The starting design is a 123-residue nanobody (VHH) modelled against a largely helical surface of a STAS domain-containing protein from Micromonosporaceae.

Target sequence: MTDQWVSFSKRGVAETVHLRGEIDLANAHDIGRAVVARTTLAEAVLIDLTAVSFLDSAGVRLLDLIVGDLDERGKPIRLVVGERGAARMTLQLCAFRNDLFAIDLDHAADELGG

Starting nanobody: EVQLVESGGGVVQPGGSLRLSCAASGFTISDDFMYWYRQAAGIERELIASIDYNGITKYVDSVKGRFTISRDNSENTMYLQMNSLRAEDTGLYYCASTDFRTWADANGLYKYWGQGTLVTVSS

Predicted starting complex, target first:
């Protein structure tokens, strides 16, 4: 069910989480469970938001939870938002941690050493 | 009200075993992520074991093969079986849960913690 909104891959040492479509209260809970399950022992995480068409406050809280989990474990994380996208606009309006933003997956992976 | 209560800590010799319990109330443990953390003196808490809602377990390398996390859904209780204990395992052991049920709540917590149970490994 959640695989229509989330998929996973590896890029170097990083577990890469590909989100897509509309992320909102209706699905953020299930997406969050899948992401936490996959990334629990990850050494680094990339969240690919480039295919996200809509992100609301529930989606922002999902990202905050994931970032907080990685921060607690001292593991690096980057959010791949692209130059112009729905996710970037929403995260900027929310003053989300822009130090975590990356333009594309290759750039983000290079920043994480991978 | 969500509550996690650890028990089973104590003093044990190197090579010995202990079984820790984490009794949960206010939620169903089989629906959430459950974790064991430990904290040695002067060190930040570290995640050592987890069990997810599908029953998949994960361990850090320092405890893999020696510690086993499990749960009993009928008692709503998680366990940590600790074997072949070493002096470096001494510390305060916490259970924790990520509560996705209240996750959308503006004032909700991302993770619930117990108060901890002390394990001392010494001769």
């Amino acid at each position: 069910m959640t695989d229509q909104w989330v998929s996973f891959s590896k890029r170097g040492v990083a577990e890469t989480v590909h989100l897509r479509g509309e992320i909102d209260l209706a699905n953020a809970h299930d997406i969050g469970r899948a992401v936490v399950a996959r990334t629990t022992l990850a050494e680094a995480v990339l969240i690919d938001l480039t295919a996200v068409s809509f992100l609301d406050s529930a989606g922002v809280r999902l990202l905050d939870l994931i970032v907080g989990d990685l921060d607690e474990r001292g593991k690096p994380i980057r959010l791949v938002v692209g130059e112009r996208g729905a996710a970037r606009m929403t995260l900027q309006l929310c003053a989300f941690r822009n130090d975590l933003f990356a333009i594309d997956l290759d750039h983000a992976a290079d920043e994480l050493g991978g | 009200e969500v509550q996690l209560v650890e028990s089973g800590g104590g003093v044990v010799q190197p090579g010995g075993s202990l079984r820790l319990s984490c009794a949960a109330s206010g939620f169903t443990i089989s629906d959430d992520f459950m974790y064991w953390y430990r904290q040695a003196a002067g060190i930040e808490r570290e995640l050592i074991a987890s069990i997810d809602y599908n029953g998949i377990t994960k361990y850090v390398d320092s405890v893999k093969g020696r510690f086993t996390i499990s749960r009993d859904n009928s008692e709503n209780t998680m366990y940590l079986q600790m074997n072949s204990l070493r002096a470096e395992d001494t510390g305060l052991y916490y259970c924790a849960s990520t509560d996705f049920r209240t996750w959308a709540d503006a004032n909700g917590l991302y993770k619930y913690w117990g108060q901890g149970t002390l394990v001392t490994v010494s001769s």

Numbering is sequential along each chain and follows no antibody scheme. All structures and effects are computed, not determined by experiment.

CDR3 supplies much of the interface. Its F100 and W103 lie against target residues including H29, V36, L62 and L65, while the backbones of W103 and D105 hydrogen-bond to target R61. Binder Y110 contacts target D64 and L65, and binder K111 forms salt bridges with target D69 and E72. CDR1 and CDR2 cover target R33, V36, A37 and L41. Substitutions always refer to the binder, and each variant is compared with the parent sequence, the best design up to that point.

Carrying D52Y + D105S, the nanobody is predicted to bind far more weakly than the parent sequence. In the parent, CDR2 residue D52 only grazes target A37, and D105 bonds to target R61 through its backbone. The variant cannot be placed reliably, so crowding by tyrosine and a change in CDR3 shape are both only possibilities.

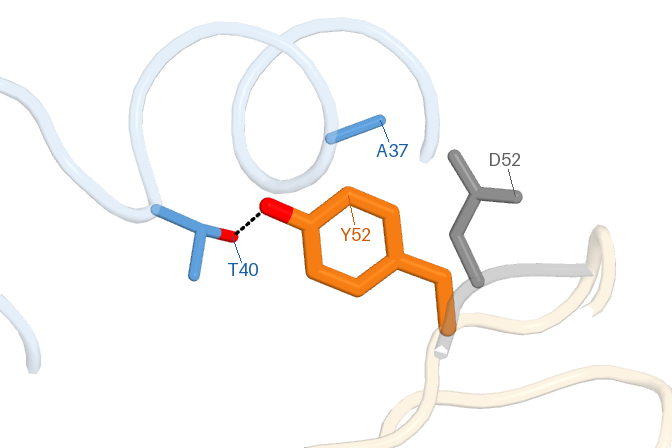
D52Y near target A37 and T40, with the old side chain in gray, the new one in orange and target residues in blue. The close-ups each come from a single predicted structure, whose polar contacts are dashed; the text follows the consensus of the predictions, so the two can differ.

Once F33Y + K58L is introduced, modelled binding becomes much weaker, with no dependable pose. F33 in CDR1 had rested against target R33, V36 and A37, while K58 in CDR2 touched target L41 and hydrogen-bonded to the A37 backbone. Leucine cannot make that bond, and tyrosine may bring a hydroxyl into a nonpolar contact.

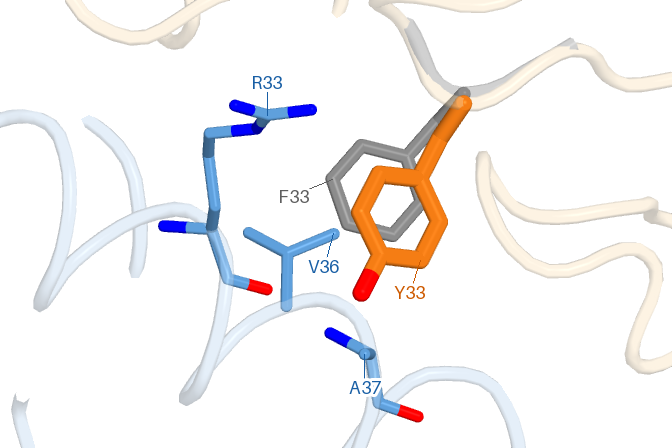
F33Y, overlaid on the parent pose, beside target R33, V36 and A37.

For F33W + W103F, the computed verdict is strongly destabilizing for binding. W103 had spanned target A28, H29, R61, L62 and L65, which a smaller ring may cover poorly, and tryptophan may be too bulky at position 33. The variant's placement is too uncertain to separate these effects.

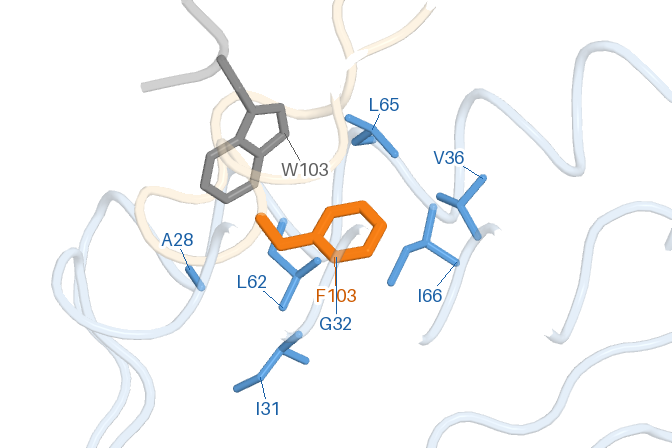
W103F, overlaid on the parent pose, among target residues including A28, V36, L62 and L65.

With Y59I + Y110I, the nanobody is expected to be a far weaker binder and has no well-defined pose. Y59 in CDR2 had only brushed target L41, whereas Y110 lay against target L65 and hydrogen-bonded to D64. Losing the ring and hydroxyl at position 110 seems the likelier cause, although it is not tested alone.

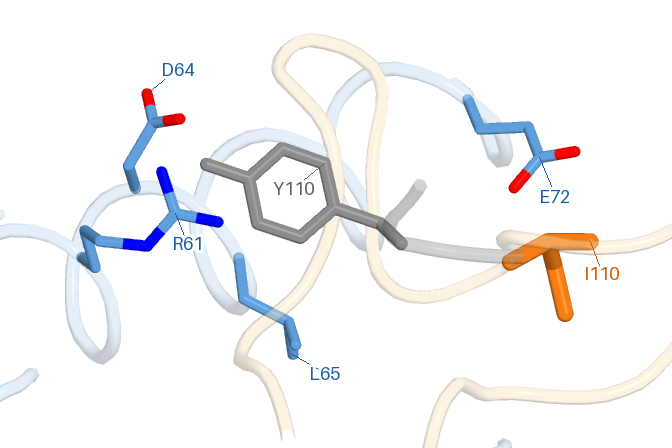
Y110I, overlaid on the parent pose, with target R61, D64, L65 and E72.

Introducing F100Q + Y110K sharply weakens predicted binding and leaves the docking unresolved. Both aromatic rings had contacted target L65, and F100 also covered target H29, G32, R33 and V36. Flexible polar side chains are probably poor replacements over this partly hydrophobic surface.

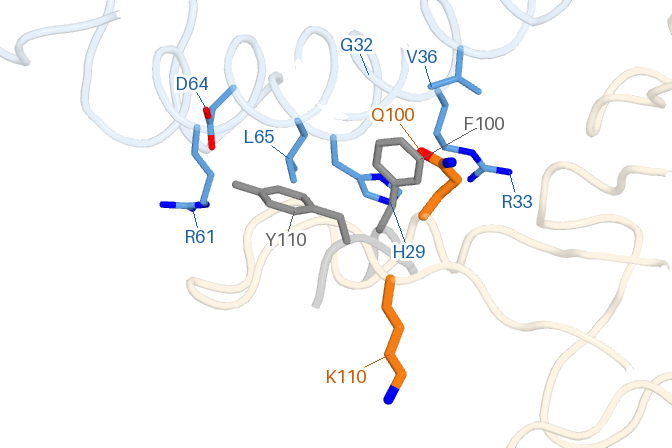
F100Q + Y110K with target residues including H29, R33, V36, D64 and L65.

The variant Y53D + K111H is computed to be roughly neutral for binding and is not kept. At CDR2 position 53, a salt bridge to target R33 replaces ring packing against that residue. H111 gives up the salt bridges to target D69 and E72, and F100 loses contact with target G32. Gain and loss may cancel, or neither may matter much.

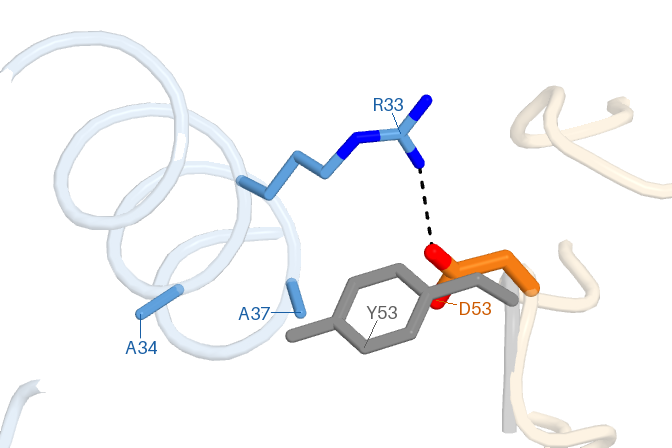
Y53D beside target R33, A34 and A37.

Carrying A104L + L109T, both in CDR3, the nanobody is predicted to bind more strongly, and this variant becomes the parent sequence. A104 scarcely reached target R61, but L104 fits against target A28, R61 and L62. Binder G108 gains a backbone hydrogen bond to target R61, and Y110 now meets target D69. Position 109 makes no lasting contact before or after, so added hydrophobic burial by L104 is a plausible explanation, though T109 could contribute indirectly.

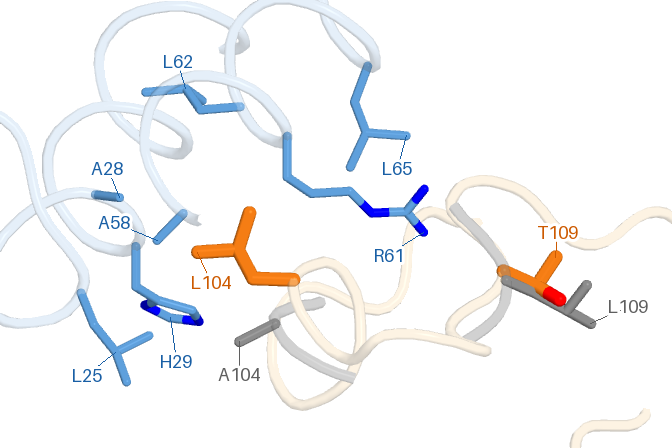
A104L + L109T with target residues including A28, R61 and L62.

Once F33Y + F100Y is introduced, computed binding falls steeply and no trustworthy pose remains. Both phenylalanines had contacted target R33 and V36, and each substitution adds only a hydroxyl, which may be costly to bury there. Both variants containing F33Y fare badly, but neither isolates it.

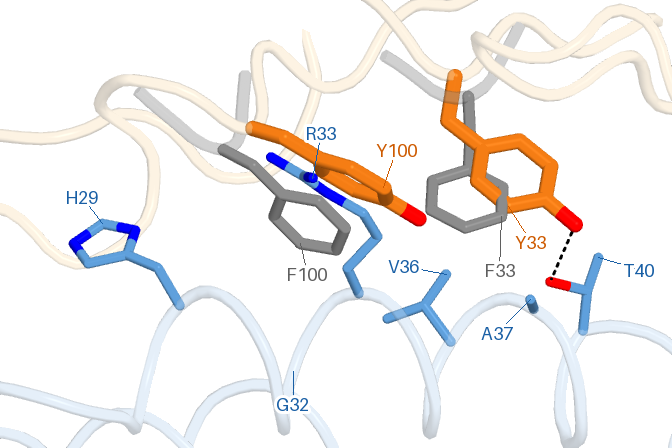
F33Y + F100Y with target residues including H29, R33, V36 and A37.

For Y53F alone, the predicted effect on binding is about neutral, and the parent sequence stands. Phenylalanine lies against target R33 as tyrosine did, and framework residue L47 picks up a contact with target R73. The hydroxyl appears dispensable in this background.

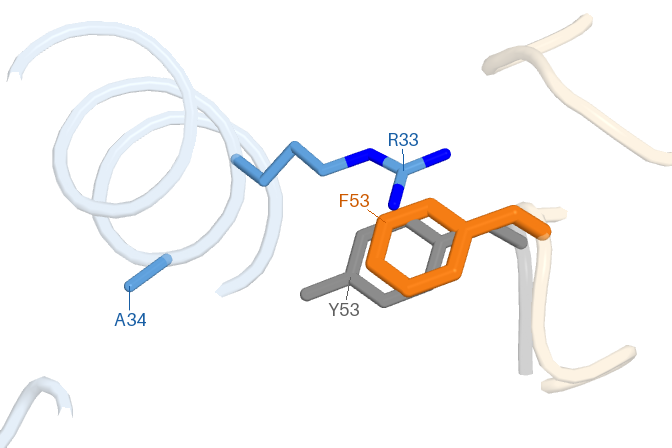
Y53F beside target R33 and A34.

With Y59H, the nanobody is expected to bind much like the parent sequence, which is retained. Either ring only skims target L41, suggesting a peripheral position. New contacts of binder L47 with target R73 and binder W113 with target E72 bring no clear benefit.

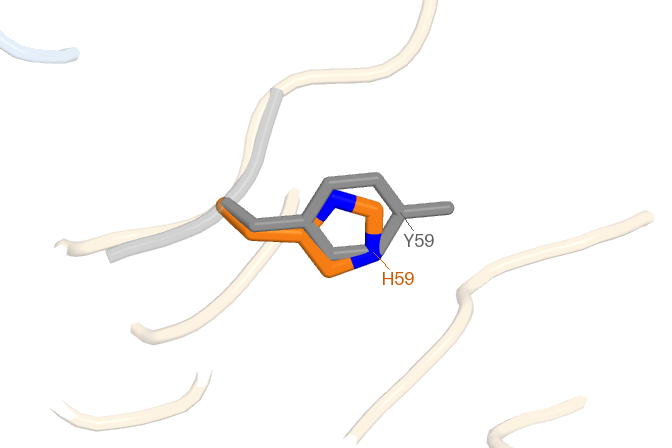
Y59H, with no target residue close enough to be drawn.

Introducing F100E + G108Q makes modelled binding far weaker, without a credible docked arrangement. Glutamate puts a charge where the F100 ring met target G32, R33 and V36. G108 had bonded to target R61 through its backbone, in a conformation that glutamine may disfavor. Either change could be responsible.

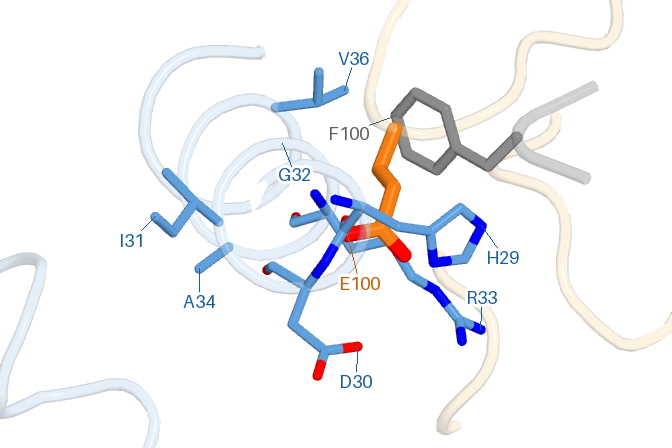
F100E, overlaid on the parent pose, with target residues including H29, G32, R33 and V36.

The single substitution F33I is computed to stabilize binding and passes into the parent sequence. Isoleucine keeps the contacts with target V36 and A37 but releases R33. Binder Y53 gains hydrogen bonds to the backbone of target R33 and A34, and L47 reaches target L41. In exchange, binder D31 loses its bond to target R33, and F100 its contact with target V36. A smaller, branched hydrophobe may let the neighboring loops settle better against the helix.

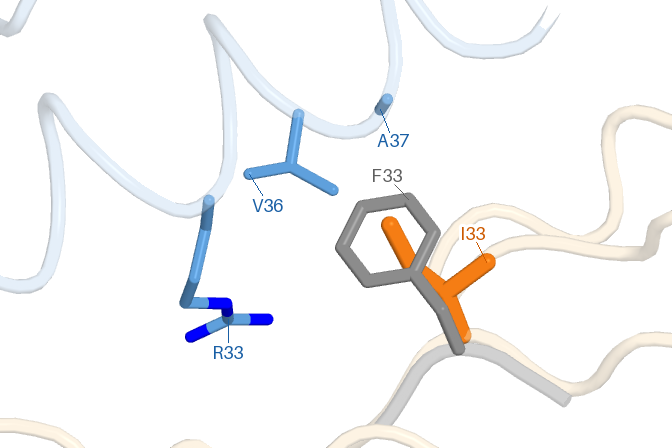
F33I beside target R33, V36 and A37.

Carrying Y53F + T102Y, the nanobody is predicted to bind more tightly, and both substitutions are carried forward. F53 stays against target R33 and A37 but lacks the hydroxyl's hydrogen bonds, while CDR3 position 102 has no persistent target contact in either form. Among other shifts, D31 regains its bond to target R33, and K58 trades contact with target L41 for a bond to the T40 backbone. Y53F was neutral earlier, which hints at a role for T102Y, but the background has changed and the contacts do not settle the cause.

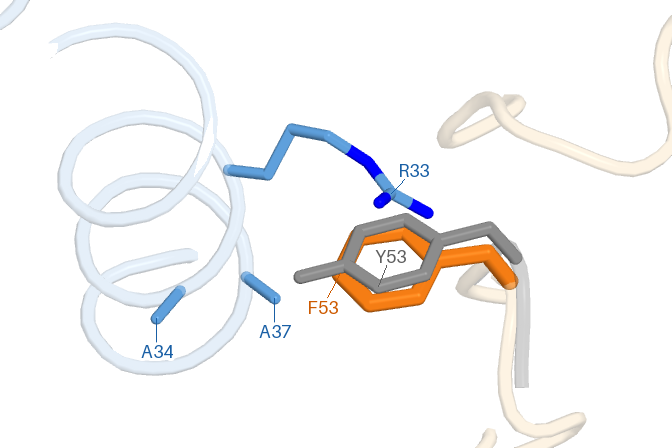
Y53F beside target R33, A34 and A37.

Once L104D + D105T is introduced, the nanobody becomes a weaker binder in the model. D104 keeps none of leucine's contacts with target A28, R61 and L62, and T105 loses the backbone bond to target R61, only grazing D64. This fits a preference for nonpolar bulk at position 104, even beside an arginine, although D105T may share the blame.

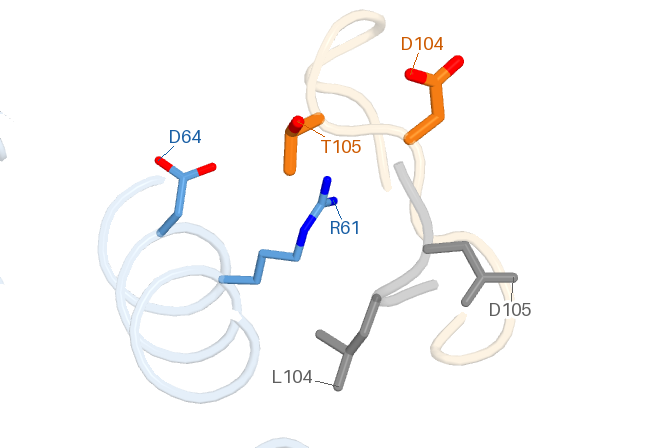
L104D + D105T near target R61 and D64, with the parent overlaid on the variant's pose.

For D31G in CDR1, the computed verdict is destabilizing for binding. The backbone bond to target R33 survives, but framework residue Y37 loses its hydrogen bond to target E72, and K58 shifts from target T40 to L41. Glycine may loosen the loop, or the lost negative charge may have complemented target R33.

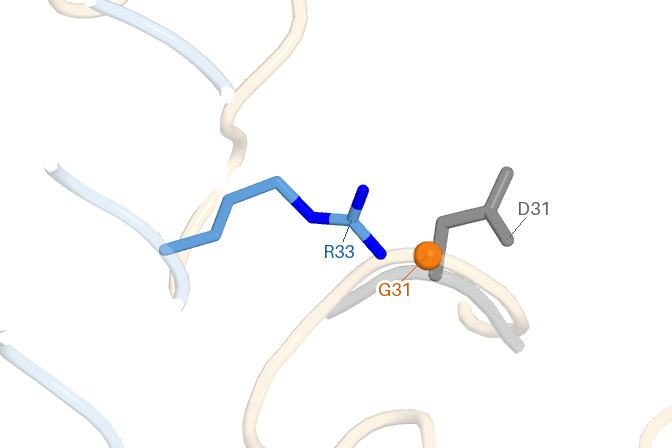
D31G beside target R33.

With A106G, the nanobody is expected to bind far more weakly than the parent sequence. Neither residue at this CDR3 position engages the target steadily. Binder K58 again moves from target T40 to L41, and L47 from target R73 to T40, but these shifts hardly explain so large a loss. Alanine may help hold CDR3 in shape.

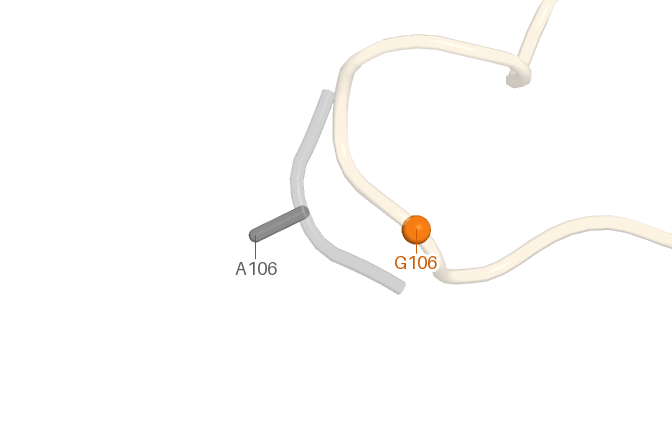
A106G, with no target residue close enough to be drawn.

The best design overall carries F33I + Y53F + T102Y + A104L + L109T. Its interface is modelled with confidence, and it is predicted to bind far better than the starting design.

Final nanobody: EVQLVESGGGVVQPGGSLRLSCAASGFTISDDIMYWYRQAAGIERELIASIDFNGITKYVDSVKGRFTISRDNSENTMYLQMNSLRAEDTGLYYCASTDFRYWLDANGTYKYWGQGTLVTVSS

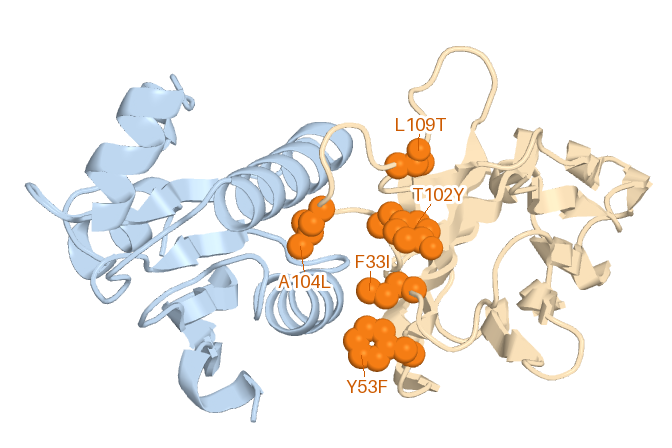
The final complex, with the target in pale blue, the binder in pale orange and side chains that differ from the start as orange spheres.

Against this target, the predictions favor a CDR3 that covers the helical face with aromatic and aliphatic side chains: F100 against target H29 and R33, W103 against target G32, V36, L62 and L65, L104 against target A28, R61 and L62, and Y110 against target V36, L65 and D69. Outside CDR3, they prefer isoleucine to phenylalanine at position 33, over target V36 and A37, and accept either phenylalanine or tyrosine at position 53, beside target R33.

Polar contacts surround this core. The binder backbone at positions 103, 105 and 108 holds target R61, and K58 bonds to the target backbone at A37, R38 and T40. K111 pairs with target D69 and E72, although the need for that charge is unproven. The predictions disfavor glycine at binder positions 31 and 106, even though neither side chain makes a steady target contact. On the weaker evidence of paired substitutions, they also argue against larger aromatics at 33, polar or charged replacements at 100 and 104, a smaller ring at 103, and loss of the ring at 110.